User: The target is a GPI-anchored cell wall protein from Sordariomyceta, possibly just one domain of it: MKTFTTILALLASRTIASPIAEPVPELTERNLQACPPGGNLPPGTLYPSLSVLVSQKLRNTAFGSTLTPLHTANDFCTITNFILPISSAGKICTLEFLFPTHLSTLAPYIYSGGGHFNFTGYALGAGATPETTFNTQPEQGPNPANPPSVLSPGNSYVINSAECPPAVAYKGKSEVLVSGMLCTTDTYLSYLISKNLGCPIGLFVTIT

The starting design is a 72-residue minibinder: MEEEIRELREAIRRNERFIRKFAKRADDPELREQIESQLRFLKKLIEFLSEHGFKEEAREAEERVKKLIELL

Structure prediction before any mutation:
């Protein structure tokens, strides 16, 4: 007649925390800080049209397009394309790398290492495809003259700034492809490309 | 809400597809290193789901990750 105490043990196991109800996620309600200084992205800012992974160790493997650019020491690089509209002709095109902290972005990222990156520029009209490998990179173009030596969280960087291609360079089309590759010798970096998670991470082209 | 999470879900699908596509060659040490790099970030994406209230979806994704690891 002392088996009734088992009911109390079951009631004591009532943990409120786990099954009550999952809170509705409020990704936009965070009190996010503005982007790092100089990292405002005005209307008309160009986002990546395509990002493609290539491997220095697996030079002939096509890894395809990605929404999570990946950079690893002396191995993974990301090639990014942008589509310049002809309306940009005669303006200034600025390639930026935005690297907010979690105070300014909800976008997940992993970053560790020395933060040393290099940027390769490709010829006007050249860009990656999902079939691109390290050995089949786009036609080479000029590299940035004075790129940042380090990319680290909490900063905005100008990678390059120059006059946008003139209208004649469009050869009768309404847009032209531009592209570049970001590699590192000492860093692990991956991040989510996003538009709606606060300050975005990565490469952007502003037109002024 | 749905717009904000759409990019995350697509990124998760692409990273899973990458791992599944190359798993058959995981005995190549260099390709295995690349698979493990993508797996590391896939786990980060799933953690993001869980931290922001999508715990059931994150648990389902974790189960899929366990099955992906079995392919390696």
């Amino acid at each position: 007649m002392k088996t009734f105490t088992t009911i109390l043990a079951l009631l004591a196991s009532r943990t409120i925390a786990s099954p009550i109800a999952e809170p509705v996620p409020e990704l936009t309600e965070r009190n996010l800080q503005a982007c790092p200084p100089g990292g405002n992205l005005p209307p008309g800012t160009l986002y990546p049209s395509l990002s493609v992974l290539v491997s220095q160790k697996l030079r002939n493997t096509a890894f395809g397009s990605t929404l999570t650019p990946l950079h690893t020491a002396n191995d993974f690089c990301t090639i990014t394309n942008f589509i310049l509209p002809i309306s940009s002709a005669g303006k200034i095109c600025t390639l930026e790398f935005l690297f907010p902290t979690h105070l300014s972005t909800l976008a997940p990222y992993i970053y560790s290492g020395g933060g040393h990156f290099n940027f390769t520029g490709y010829a006007l009209g050249a860009g990656a495809t999902p079939e691109t490998t390290f050995n089949t990179q786009p036609e080479q173009g000029p590299n940035p003259a004075n790129p940042p030596s380090v990319l680290s969280p909490g900063n905005s960087y100008v990678i390059n700034s120059a006059e946008c291609p003139p209208a004649v360079a469009y050869k009768g089309k309404s847009e032209v492809l531009v592209s570049g590759m970001l590699c590192t010798t000492d860093t692990y970096l991956s991040y989510l490309i996003s538009k709606n998670l606060g300050c975005p991470i990565g490469l952007f082209v502003t037109i002024t | 809400m749905e717009e904000e999470i759409r990019e995350l879900r697509e990124a998760i699908r692409r990273n899973e597809r990458f791992i599944r596509k190359f798993a058959k060659r995981a005995d190549d040490p260099e390709l295995r290193e690349q698979i493990e790099s993508q797996l590391r970030f896939l786990k980060k994406l799933i953690e993001f789901l869980s931290e922001h209230g999508f715990k059931e979806e994150a648990r389902e994704a974790e189960e899929r990750v366990k099955k992906l690891i079995e392919l390696l």

Where does it sit?

Advisor: Two binder helices lie across the target's strands and loops. The first meets target residues including Phe63, Leu67 and Asn196, while the second runs from Lys57 past Tyr188 and Ile110 to Leu106. Every structure and binding effect described here is computed, not measured.

User: What does the first trial, F41Y, do?

Advisor: Binder Phe41, in the second helix, nestles among target Thr68, Pro108, Tyr109, Ile110, Ser190 and Tyr191. With tyrosine, predicted binding is greatly reduced. The binder can no longer be placed reliably, perhaps because this pocket cannot accommodate an added hydroxyl.

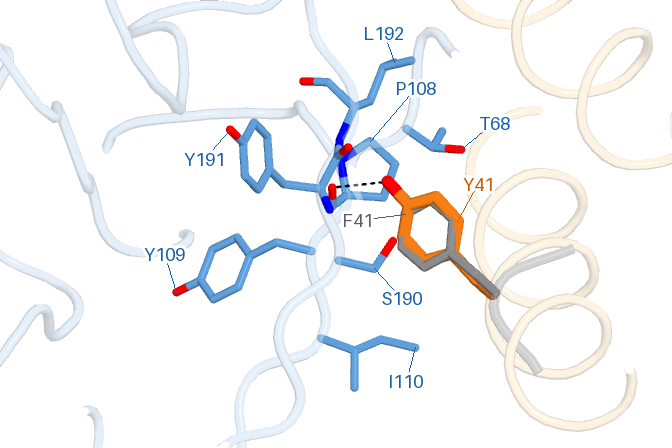
F41Y, with the old side chain gray, the new one orange and target residues, including Pro108, Ile110 and Tyr191, blue. Here and below, any dashes link polar atoms that lie close in one sampled model; the text follows the consensus of the predictions, so the two can differ.

User: What about M1L?

Advisor: Met1, at the binder's tip, rests against target Pro25. The mutation is computed to be strongly unfavorable. Leucine finds no lasting partner, although binder Glu7 gains a hydrogen bond to target Ser194. Methionine's longer reach may matter.

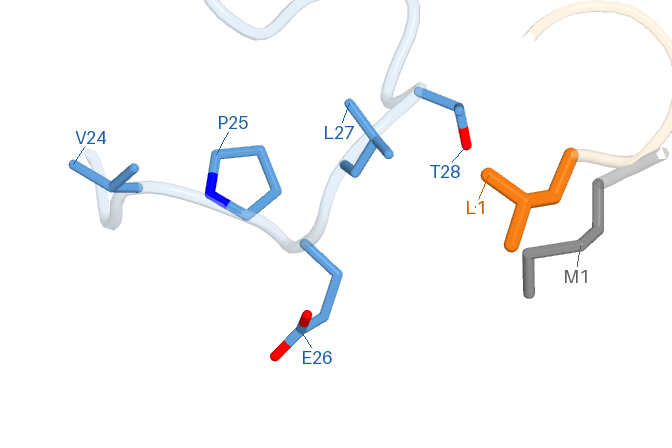
M1L beside target Val24, Pro25 and Glu26.

User: And E7G, in the first helix?

Advisor: Binder Glu7 only grazes target Leu67 and the stretch from Leu192 to Lys195. Glycine is expected to hurt. It stays faintly in touch with Leu67 and Leu192, and binder Ser37 picks up target Leu70. The likely cost is glycine's tendency to loosen helices.

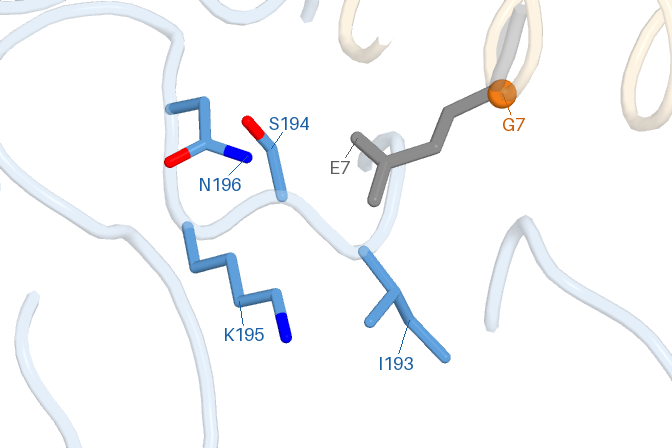
E7G near target Ile193, Ser194 and Lys195.

User: How does S37N fare?

Advisor: Ser37, in the binder's second helix, has a backbone hydrogen bond with target Tyr188. Predicted binding is improved, so S37N enters the working design. Asparagine keeps that bond and also lies against target Thr72 and Tyr188, suggesting that a larger polar side chain fills spare room.

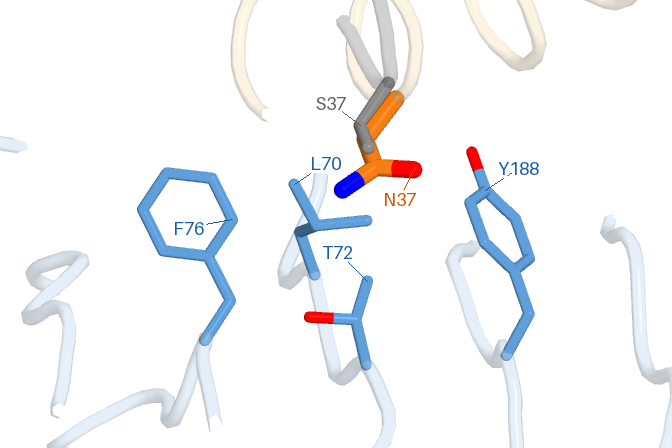
S37N with target Thr72 and Tyr188.

User: What happens with F48R?

Advisor: Farther along that helix, binder Phe48 covers target Leu106, Pro108 and Leu197. This variant is a poorer predicted binder than the working design. Arginine keeps Pro108 and hydrogen-bonds to the Leu106 backbone, but gives up Leu197. An aromatic ring probably suits this greasy patch better than a charge.

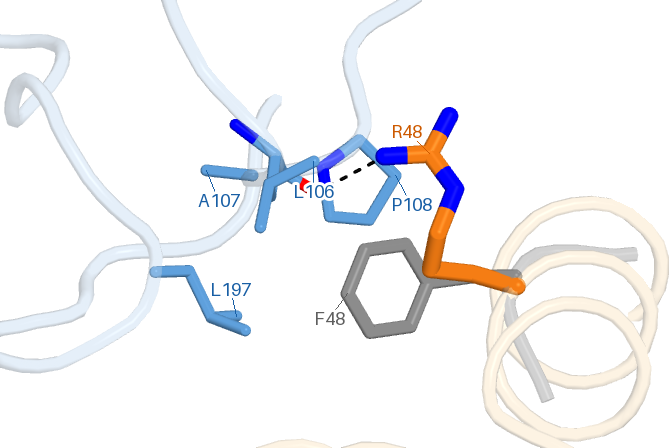
F48R against target Leu106, Pro108 and Leu197.

User: And F18Y?

Advisor: Phe18, in the binder's first helix, meets target Phe63 and Phe76. Tyrosine is expected to reduce affinity sharply. Only the Phe63 contact survives, possibly because the hydroxyl fits badly in a nonpolar cluster.

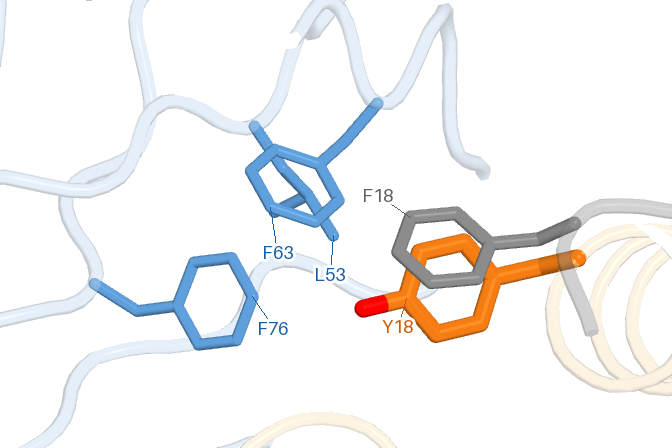
F18Y among target Leu53, Phe63 and Phe76.

User: What does E30D change?

Advisor: Glu30, early in the binder's second helix, leans on target Lys57 and Leu58. Predicted binding is much reduced. Aspartate touches both, while binder Gln38 loses target Leu70 and binder Arg25 gains a hydrogen bond to target Thr61. These contacts do not readily explain so large a drop.

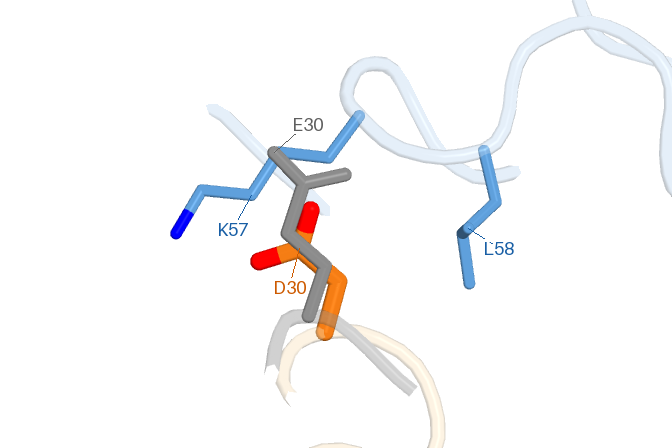
E30D beside target Lys57 and Leu58.

User: How about F22H?

Advisor: Binder Phe22, in the first helix, sits against target Thr61 and Phe63. Histidine makes a far poorer predicted binder. It merely brushes those residues, so a smaller, more polar ring seems unable to supply the same packing.

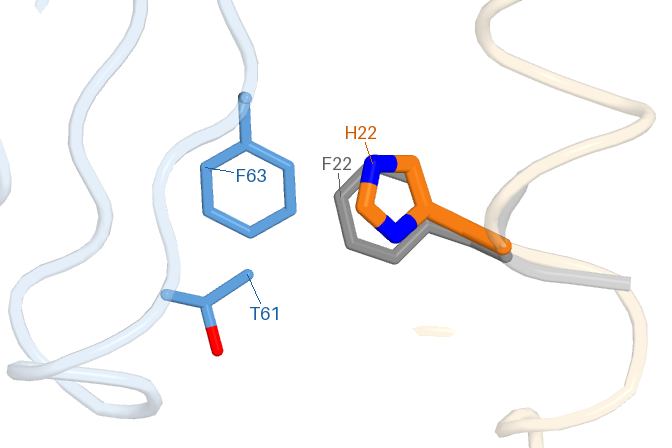
F22H near target Thr61 and Phe63, with the old binder overlaid on the new pose.

User: What comes of E10F?

Advisor: Glu10, also in the binder's first helix, contacts target Leu67. The mutation is computed to be highly unfavorable. Phenylalanine still reaches only Leu67, and binder Arg14 adds packing against target Ser65. The contacts give no clear cause, though the ring may be left largely exposed.

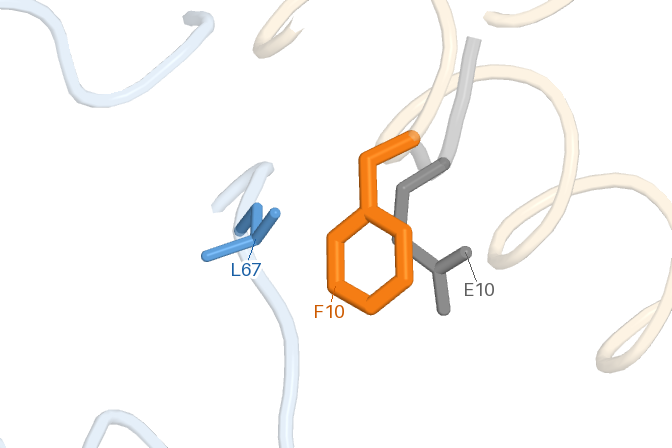
E10F next to target Leu67.

User: What does F41L do?

Advisor: Binder Phe41 occupies the target pocket lined by Pro108, Ile110 and Tyr191, among others. Leucine is expected to hurt badly. No dependable binding arrangement emerges, as with tyrosine, which suggests that the pocket needs phenylalanine's shape as well as its nonpolar character.

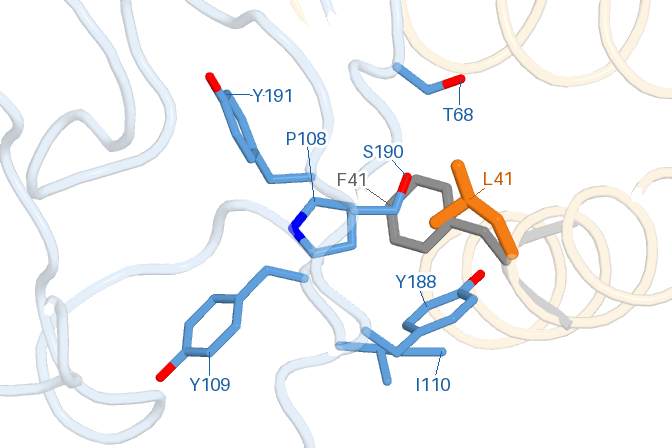
F41L overlaid on the earlier design's pose, amid target Pro108, Ile110 and Tyr191.

User: And E30Q?

Advisor: This removes the charge of binder Glu30, next to target Lys57 and Leu58. Predicted binding is steeply reduced. Glutamine holds only Lys57, the binder shifts, and binder Glu33 loses its salt bridge to that lysine. Taken with E30D, this suggests that both length and charge count.

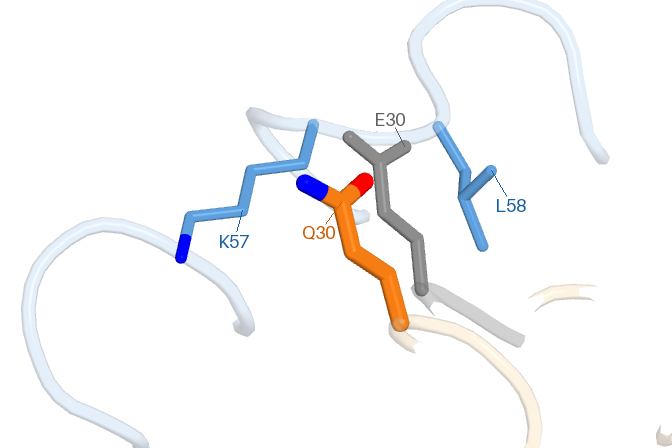
E30Q with target Lys57 and Leu58.

User: What is the effect of A11V?

Advisor: Ala11, in the binder's first helix, lightly touches target Leu67, Thr68 and Leu192. Valine gives a much poorer predicted binder. It presses on Leu67 and Leu192, but binder Leu8, Glu10 and Arg14 lose contacts with target Leu192, Leu67 and Ser65, respectively. The branched side chain may crowd out its neighbours.

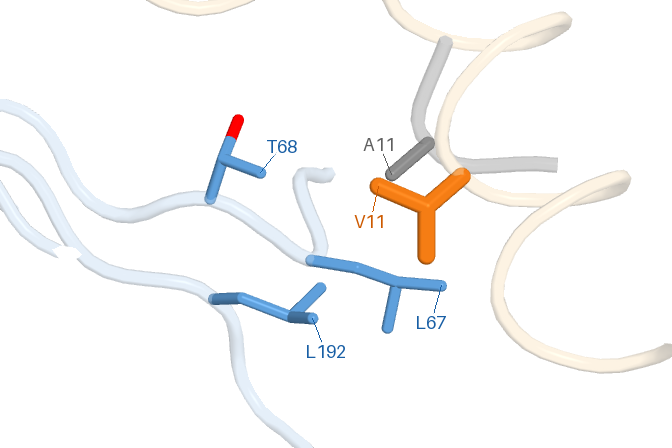
A11V facing target Leu67, Thr68 and Leu192.

User: How does E4H turn out?

Advisor: Binder Glu4, near the start of the first helix, lies against target Asn196 and Leu197. Histidine is expected to reduce affinity. Both contacts persist, so the cause is uncertain, although binder Leu8 parts from target Leu192.

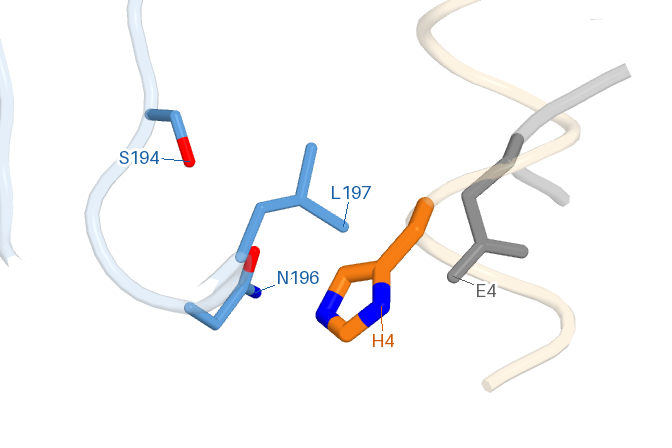
E4H beside target Asn196 and Leu197.

User: What about L45F?

Advisor: Leu45, in the binder's second helix, touches target Thr68. The mutation is computed to be very unfavorable. Phenylalanine meets target Leu192 instead, and the binder moves. New polar contacts form, but binder Asn15 loses its hydrogen bond to target Thr68, and binder Glu33 its salt bridge to target Lys57. The ring is probably too bulky here.

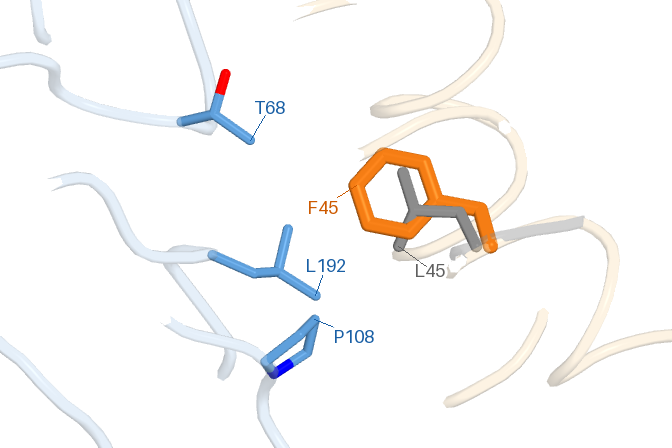
L45F near target Thr68, Pro108 and Leu192, with the old binder superimposed on the new pose.

User: And K44M?

Advisor: Binder Lys44, in the second helix, lies over target Pro108 and Ile110. Predicted binding is greatly improved, and K44M joins S37N in the working design. Methionine keeps Ile110 as the binder resettles. Binder Met1 reaches target Leu197, binder Phe18 reaches target Leu53, and binder Glu4 hydrogen-bonds to target Asn196, while some packing elsewhere is lost. An uncharged chain plausibly suits Ile110 better, though the repositioning may also contribute.

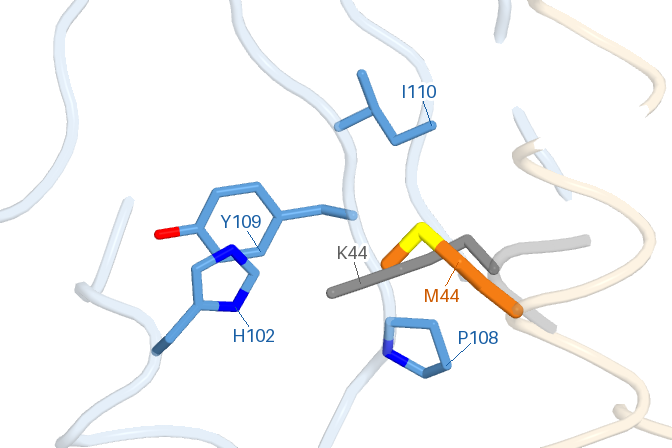
K44M over target Pro108, Tyr109 and Ile110.

User: What does E51R do?

Advisor: Glu51, late in the binder's second helix, has no consistent target partner. Predicted binding is essentially unchanged, and the mutation is not kept. Arginine only skims target Glu26, probably too loosely for the opposite charges to matter.

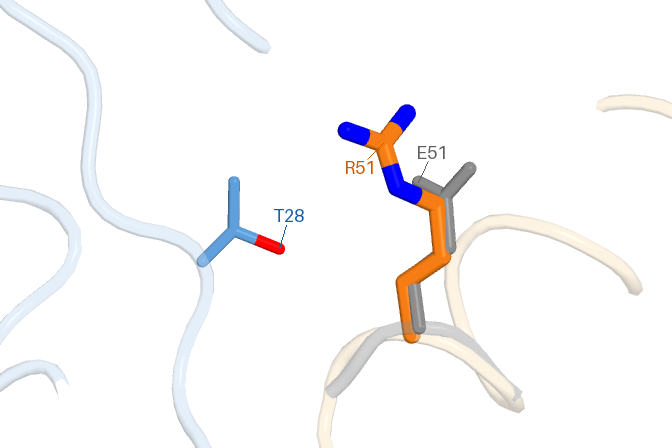
E51R near target Thr28, with the old binder overlaid on the new pose.

User: How does F41H fare?

Advisor: In the working design, binder Phe41 retains all its original pocket contacts. Histidine is expected to reduce affinity substantially. It touches target Thr68, Ser190 and Tyr191 and hydrogen-bonds to Ser190, but leaves Pro108, Tyr109 and Ile110 as the binder shifts. The new bond apparently cannot repay the lost packing.

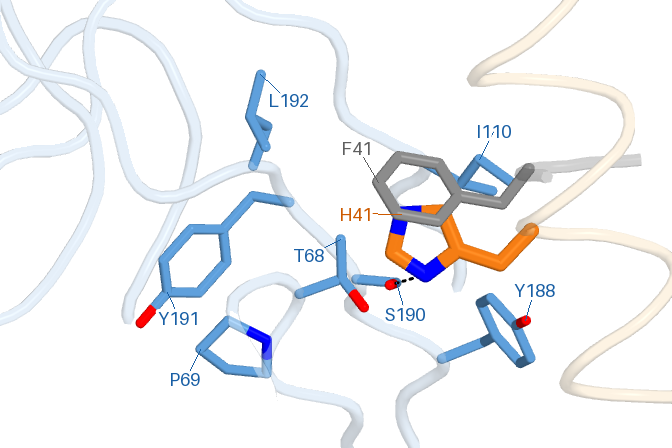
F41H among target Thr68, Ile110, Ser190 and Tyr191.

User: Which design is best overall, and what does this target want?

Advisor: The design carrying S37N and K44M, a far better predicted binder than the start, comes out on top: MEEEIRELREAIRRNERFIRKFAKRADDPELREQIENQLRFLKMLIEFLSEHGFKEEAREAEERVKKLIELL

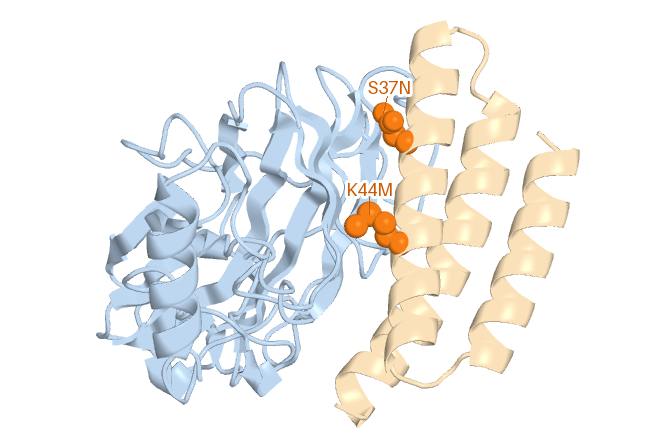
The final complex, with the target pale blue, the binder pale orange and the side chains changed by S37N and K44M as orange spheres.

The predictions favor a binder face built on phenylalanines: Phe41 in the pocket around target Ile110 and Tyr191, Phe18 and Phe22 against target Phe63 and Phe76, and Phe48 on target Leu106, Pro108 and Leu197. They also favor flexible, nonpolar methionine at binder position 44 and asparagine at 37, beside target Tyr188. Glutamate is preferred at binder position 30, which forms a salt bridge with target Lys57 in the final model. Binder Arg14, Asn15, Gln34 and Gln38 supply modelled hydrogen bonds, though no trial varies them.

On the binder, the predictions argue against making those phenylalanines more polar, shrinking Phe41 to leucine, adding bulk at Ala11 or Leu45, or putting glycine at position 7. They also favor leaving Met1, Glu4 and Glu10 in place over the replacements tried.